# Changing a minibinder against lipoprotein NlpC

The target is lipoprotein NlpC from Amphritea.

Target sequence: MTKTIILMLILCLSGCAAQPQRIAQPEVMSAEGAEVRQRLLVQYQEWQGVPYRLGGTDKRGVDCSAFTQLTFREQLGVELPRTTVDQVKQGKQVSLALIKPGDLLFYRSSIKVRHVGIYLGEGQFLHASTSRGVMISELDNPYWVEHFWQARRPDL

Starting binder sequence: QSLIFLYNRQLFISELMDFMEEEDLFSDEQIEQIIKIIKKLFKKAETDEEIEELKKKNKKIIEELKEIARLQ

Predicted starting complex, target first:
């Protein structure tokens, strides 16, 4: 069993270099993408600086998956599940070269510590930061690069 | 180092972490230790040529992962 897992991992490592992914720097944003970005910016204006609170669901404090859930409900008319663990299962996985506004970015600082944000376009994402509350962060920040997990596209 | 190169490097590590978690053969602590080793190896690779060399060392990576699993 352990040898089988390691062999599978080696095959994955050998194959991955054939199609390196790139970070989406969308050269042209579609009209649909621009509309989603604008709705996310409205949400940012209303929520910026709201503090992080584990289990929080309102402007007194909000956690990362609650913020994605309420943002999708309020701005996009889509209901996401409450937890990061369930949100990471939604829609389809997308490559970083093809991300567009509204895609979810998942991060993992350890096997059990997970985080989620919403890609905003232009190398930015909207999230409730554990240390700074609701904010916009850059994809090129070394901390986020080092903890990247995967990107997913919910059904909109 | 381009941002795409750095994210692709991290994506390999994340996919490895997912595989180990799904197989339920390692404790969370063992997975964290294996990932530390893999990150160290991948951080040394700063060019495409060094990534190719790392691919040639797949057998070495297997042996290191096996040793870590045996110690836990």
């Amino acid at each position: 069993m352990t040898k089988t897992i390691i062999l599978m991992l080696i095959l994955c490592l050998s194959g991955c270099a054939a199609q390196p992914q790139r970070i989406a720097q969308p050269e042209v944003m579609s009209a649909e993408g621009a509309e989603v970005r604008q709705r996310l910016l409205v949400q940012y204006q209303e929520w910026q600086g709201v503090p992080y609170r584990l289990g929080g669901t309102d402007k007194r404090g909000v956690d990362c998956s609650a913020f994605t859930q309420l943002t999708f409900r309020e701005q996009l008319g889509v209901e996401l599940p409450r937890t990061t663990v369930d949100q990471v299962k939604q829609g389809k996985q997308v490559s970083l070269a093809l991300i567009k506004p509204g895609d979810l970015l998942f991060y993992r600082s350890s096997i059990k510590v997970r985080h989620v944000g919403i890609y905003l376009g232009e190398g930015q994402f909207l999230h409730a930061s554990t240390s700074r509350g609701v904010m916009i962060s850059e994809l090129d920040n070394p901390y986020w690069v080092e903890h990247f997990w995967q990107a997913r596209r919910p059904d909109l | 180092q381009s941002l795409i190169f750095l994210y692709n490097r991290q994506l390999f590590i994340s996919e490895l972490m997912d595989f180990m978690e799904e197989e339920d053969l390692f404790s969370d602590e063992q997975i964290e230790q294996i990932i530390k080793i893999i990150k160290k190896l991948f951080k040394k690779a700063e060019t495409d040529e060094e990534i190719e060399e790392l691919k040639k060392k797949n057998k070495k990576i297997i042996e290191e992962l096996k040793e870590i699993a045996r110690l836990q």

All structures and binding outcomes described here are computed predictions, and none has been measured.

## N to I at position 8, E to K at 23, E to Y at 32

Q: How does the starting binder respond to these three changes together?

A: By the model, the candidate is far less likely to bind, so the starting binder remains the parent sequence. Binder N8 and E23 have no lasting target contacts, while E32 rests against target S110 and hydrogen bonds to the backbone of I111. Losing that bond may matter, but the candidate cannot be placed reliably, and no single change can be blamed.

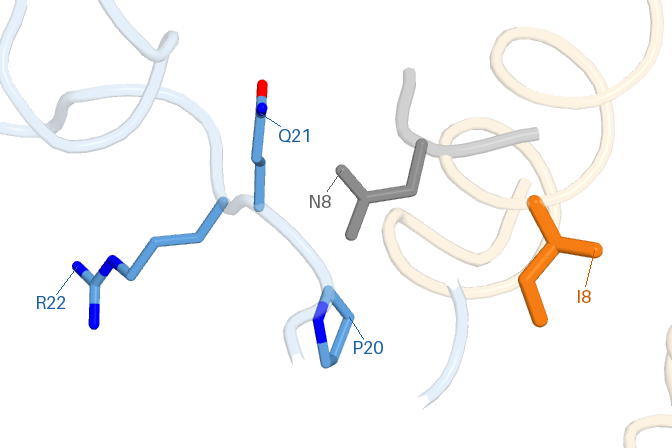
N to I at position 8 near target P20, Q21 and R22, with the old side chain gray, the new one orange and target residues blue. Only one of the repeated predictions is pictured each time, with dashes for its possible hydrogen bonds; a bond that most other predictions lack is treated as absent in the text.

## S to A at position 14, D to E at 48

Q: What follows from removing a hydroxyl in helix 1 and lengthening an acid in helix 3?

A: Predicted binding is about the same, and the parent sequence stays. Binder S14 hydrogen bonds to target R108 and the backbone of F148, whereas A14 keeps only the packing against W149. The binder shifts and its K39 gains a bond to the backbone of target E146, which may compensate. Neither acid at position 48 holds a target contact.

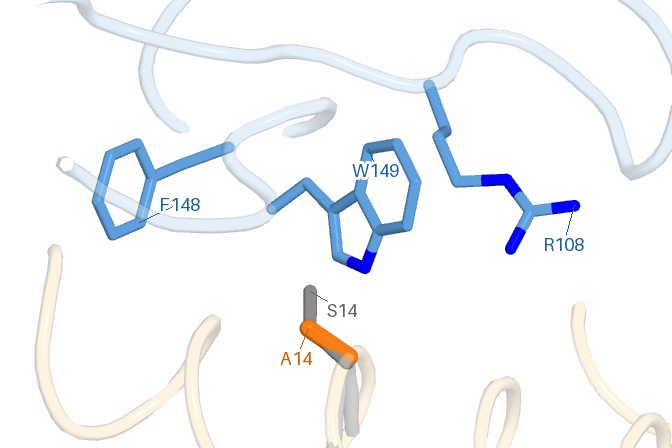
S to A at position 14, with target R108, F148 and W149.

## K to Y at position 55

Q: What does an aromatic ring do in place of this helix 3 lysine?

A: It makes the candidate less likely to bind, by the model, and is dropped. Binder K55 only grazes target S14, and the candidate has no dependable pose, so the contacts do not explain the loss.

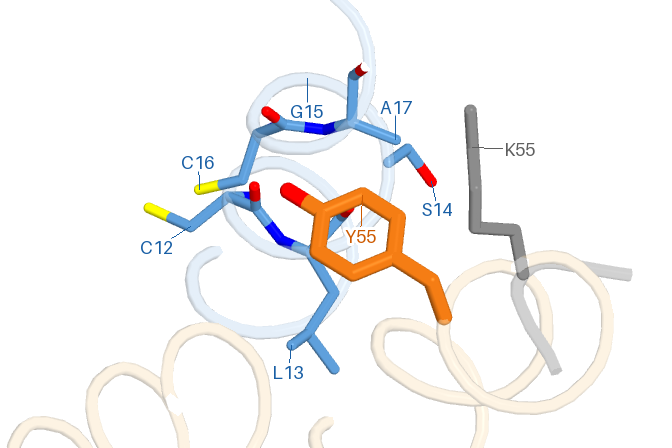
K to Y at position 55, beside target C12 through A17.

## Q to E at position 33

Q: Does turning this helix 2 amide into an acid matter?

A: The model finds binding about as likely as before, and the change is not kept. The pose moves, but neither binder Q33 nor E33 settles against the target.

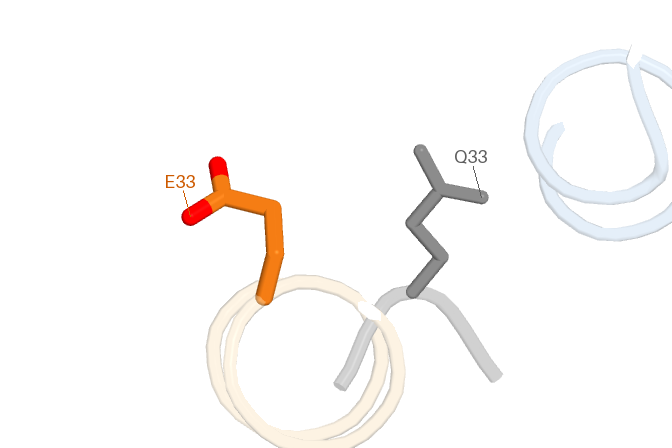
Q to E at position 33, with no target residue close enough to show.

## S to A at position 14

Q: How does this alanine fare on its own?

A: The candidate is level with the parent sequence, by the model, and S14 stays. Binder A14 again lies against target W149 without the bonds to R108 and F148. This time binder K39 gains no bond, suggesting that the serine's hydrogen bonds are dispensable here.

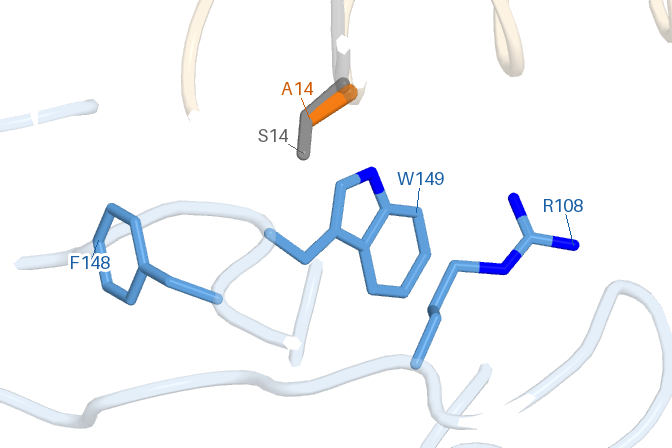
S to A at position 14, near target R108, F148 and W149.

## I to L at position 4

Q: What happens when this hydrophobic side chain branches one carbon farther out?

A: The predicted likelihood of binding hardly moves, so the parent sequence stands. Binder I4 touches target R22 and I23, while L4, in a shifted pose, meets I23, L96 and A97. One patch of packing appears to substitute for another.

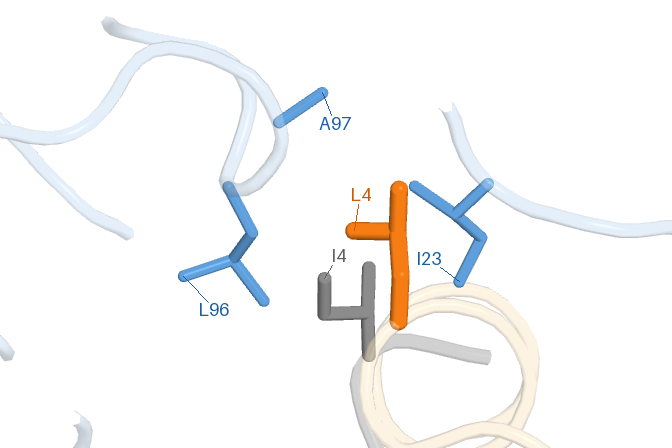
I to L at position 4, with target I23, L96 and A97.

## D to E at position 18

Q: What is the effect of lengthening this acid by one methylene?

A: By the model, binding is about equally likely, and the change is set aside. Binder E18 keeps the hydrogen bond and packing that D18 has with target W149, but lacks its salt bridge to R108. As the pose shifts, binder I31 reaches target I111 and binder K39 bonds to the backbone of target E146. Meanwhile, binder S14 loses its bond to target R108, and binder E21 its salt bridge to target R114. These gains and losses may cancel.

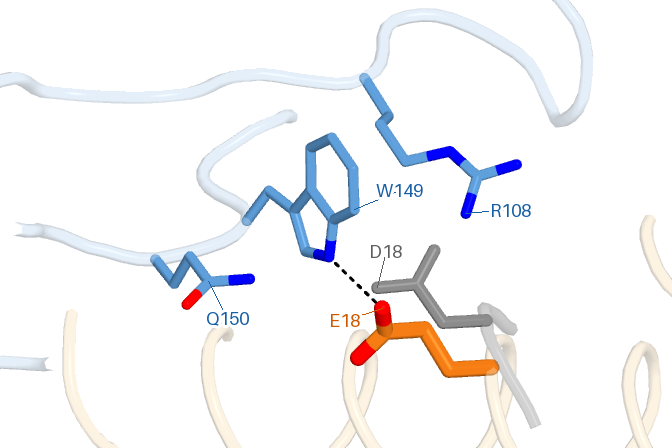
D to E at position 18, with target R108, W149 and Q150.

## L to N at position 11, Q to E at 33, D to E at 48

Q: How does an amide in place of leucine fare alongside two glutamates?

A: This candidate is more likely to bind, by the model, and becomes the parent sequence. Binder N11 preserves the leucine's contact with target F148 and adds a hydrogen bond to the backbone of W149, which a hydrocarbon side chain cannot make. In the shifted pose, binder L6 meets target V145 and binder I31 meets target I111, while binder S14 loses its bond to target R108.

Binder E33 and E48 have no stable target contacts and appear in earlier neutral candidates. That points toward N11, although its effect is not isolated.

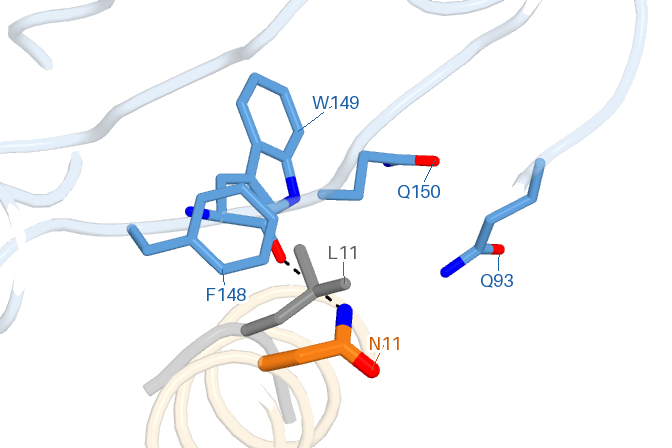
L to N at position 11, with target Q93, F148, W149 and Q150.

## N to L at position 11, M to R at 17

Q: What if leucine returns and methionine gives way to arginine?

A: Binding becomes far less likely in the model, and both changes are discarded. No trustworthy pose emerges, so any explanation is an inference. Leucine cannot reproduce the side-chain bond from binder N11 to target W149. Binder M17 lies against target R108 and I111, so an arginine there could bring two positive charges together. Either change, or both, could be responsible.

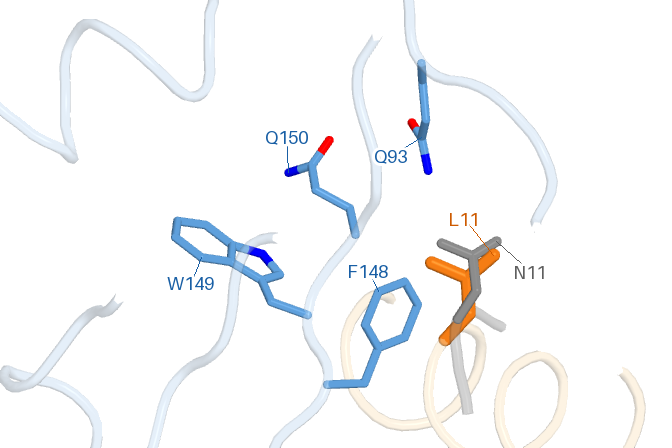
N to L at position 11, with target Q93, F148, W149 and Q150.

## D to E at position 18, I to L at 51

Q: How does the longer acid fare in the current parent sequence, paired with a leucine in helix 3?

A: The model rates the candidate more likely to bind, and both changes carry forward. Binder E18 again keeps the hydrogen bond and packing with target W149 while giving up the salt bridge to R108. Position 51 has no persistent target contact either way. The contacts do not account for the gain. Since E18 alone is neutral in the starting binder, L51 or the altered background may contribute.

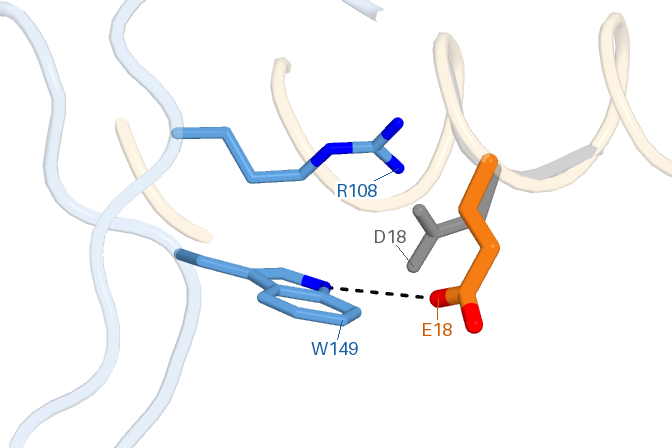
D to E at position 18, beside target R108 and W149.

## L to W at position 3, F to S at 26, N to Y at 58

Q: What comes of adding two aromatic side chains to helices and removing one from a loop?

A: The candidate is much less likely to bind, by the model, and the parent sequence is retained. Binder W3 keeps the leucine's contacts with target L139 and D140 and also reaches Y119 and G123. Binder Y58 lacks the contact of N58 with target L13, and position 26 engages the target in neither form.

The pose shifts, bringing binder Y7 against target Y107 and giving binder E18 salt bridges to target R108 and R114. However, binder I4 leaves target A97, while binder M17 and E32 lose their packing and hydrogen bond, respectively, with target I111. The bulky tryptophan may displace helix 1, or losing F26 may loosen the binder's fold. New contacts alone do not ensure a better prediction.

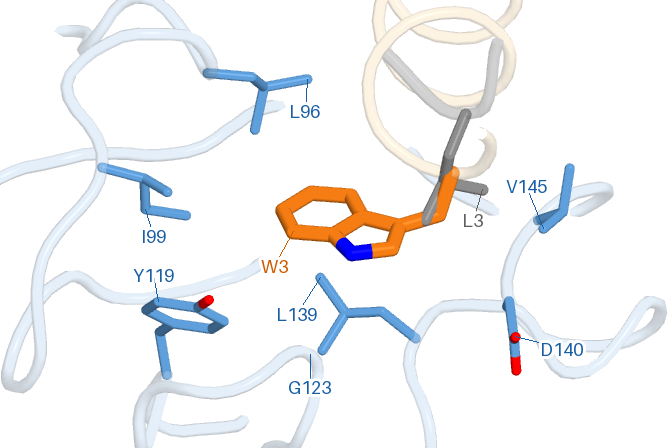
L to W at position 3, with target residues including Y119, G123, L139 and D140.

## L to E at position 41

Q: What does a charge do in place of this helix 2 leucine?

A: It makes binding more likely, by the model, and E41 joins the parent sequence. Binder L41 merely brushes target L13 and S14, and E41 has no regular target partner. No new contact explains the result, though glutamate may suit a site exposed to water better than leucine does.

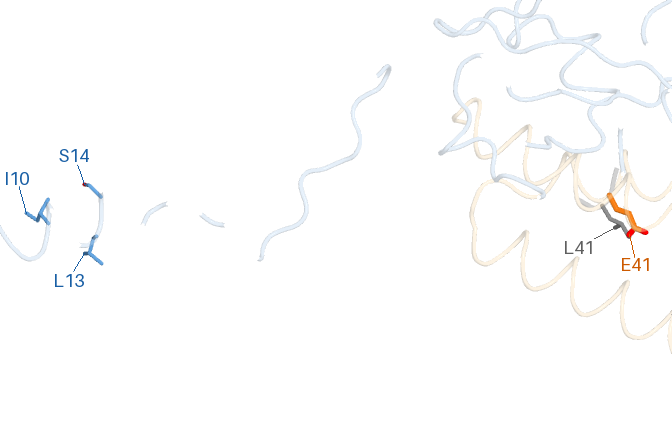
L to E at position 41, near target I10, L13 and S14.

## I to L at position 4

Q: How does this change behave in the present background?

A: Once more the predicted chance of binding is about unchanged, and I4 stays. Binder I4 now contacts target A97, and L4 adds L96. The site seems to accept either aliphatic shape.

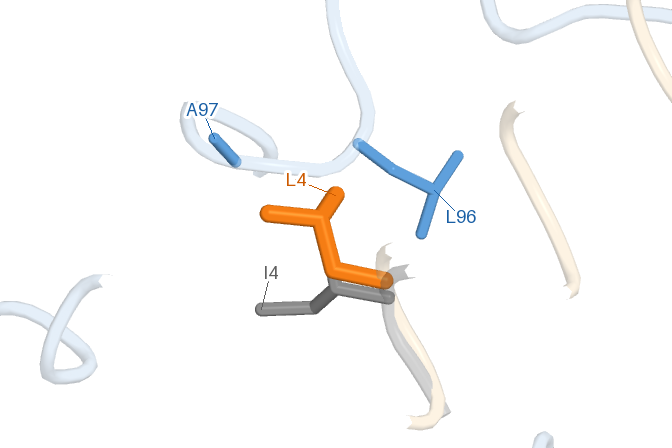
I to L at position 4, with target L96 and A97.

## E to N at position 18, E to F at 32

Q: What happens when two interface acids become an amide and an aromatic ring?

A: By the model, the candidate is less likely to bind, so neither change is kept. Binder N18 still lies against target W149 but hydrogen bonds to R108 instead. Binder E32 packs against target I111 and bonds to its backbone, whereas F32, with no polar side-chain group, only skims it. Binder K39 also loses its bond to the backbone of target E146. The lost hydrogen bonds are a plausible cause, but the two changes cannot be separated.

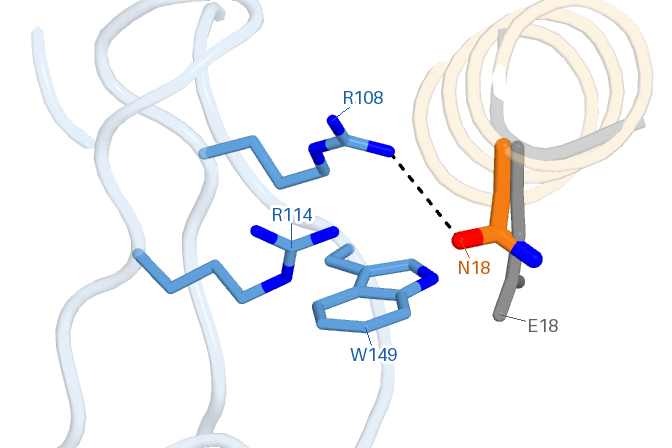
E to N at position 18, with target R108, R114 and W149.

## K to E at position 56

Q: What is the effect of reversing this charge in helix 3?

A: The candidate is more likely to bind, by the model, and replaces the parent sequence. Neither binder K56 nor E56 stays in touch with the target. The pose shifts, binder E21 leaves target I111, and binder E32 and K39 lose their bonds to the backbones of target I111 and E146. These losses do not explain the gain. A more negative binder may suit the nearby target R108, K112 and R114, or glutamate may ease repulsion within the lysine-rich helix 3.

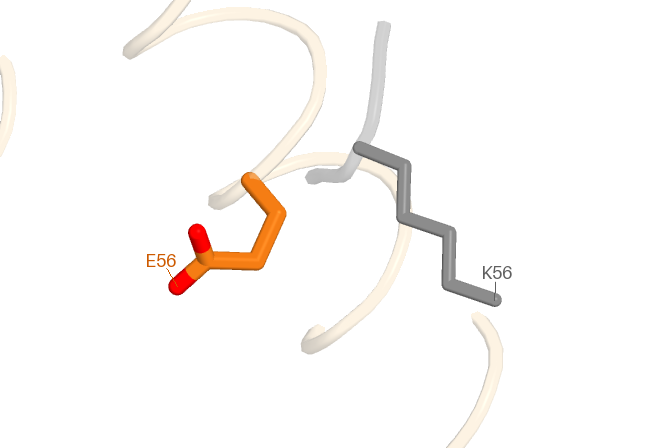
K to E at position 56, with no target residue near enough to draw.

## Q to F at position 10

Q: How does phenylalanine compare with glutamine at this helix 1 site?

A: The model finds the candidate far less likely to bind, and Q10 stays. Binder Q10 hydrogen bonds to the backbone of target E146 and lies against E146 and F148. F10 touches target V145 and E146 but loses both the bond and the F148 contact. Binder E32 regains its bond to target I111, which is not enough to compensate. This single change suggests that the site needs a slender side chain able to pair with the target's backbone.

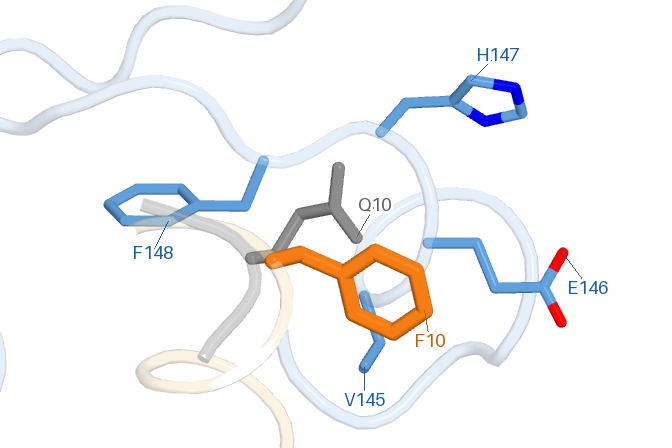
Q to F at position 10, with target V145, E146, H147 and F148.

## The resulting design and what the target favors

The best design carries L to N at position 11, D to E at 18 and 48, Q to E at 33, L to E at 41, I to L at 51 and K to E at 56. By the model, it is far more likely to bind than the starting binder, and its interface is predicted with confidence.

Final binder sequence: QSLIFLYNRQNFISELMEFMEEEDLFSDEQIEEIIKIIKKEFKKAETEEELEELKEKNKKIIEELKEIARLQ

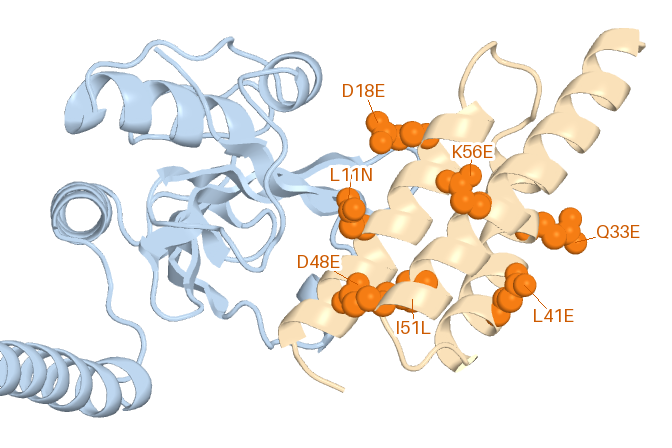
The final complex, with the target pale blue, the binder pale orange and side chains that differ from the start as orange spheres.

The predictions favor a binder whose helix 1 begins with hydrophobic packing. Binder L3, I4, L6 and Y7 together cover target L96, A97, L139, V145 and F148, and Y7 also bonds to the backbone of L139. Position 4 accepts isoleucine or leucine.

Farther along, the predictions favor polar side chains. The amides of binder Q10 and N11 bond to the backbones of target E146 and W149, with the clearest evidence for Q10. Against target W149, binder position 14 takes a small serine or alanine, and position 18 an acid. Binder M17 and E21 meet target R108 through packing and a salt bridge, respectively. In helix 2, binder D28, I31 and E32 gather around target I111, with D28 also pairing with target K112.

Away from these contacts, glutamate is favored at binder positions 41 and 56, although the same residue alone at 33 makes little difference. The predictions argue against phenylalanine at 10 and tyrosine at 55. They also caution against aromatic residues at 32, arginine at 17 and tryptophan at 3, though each of those is tested only alongside other changes.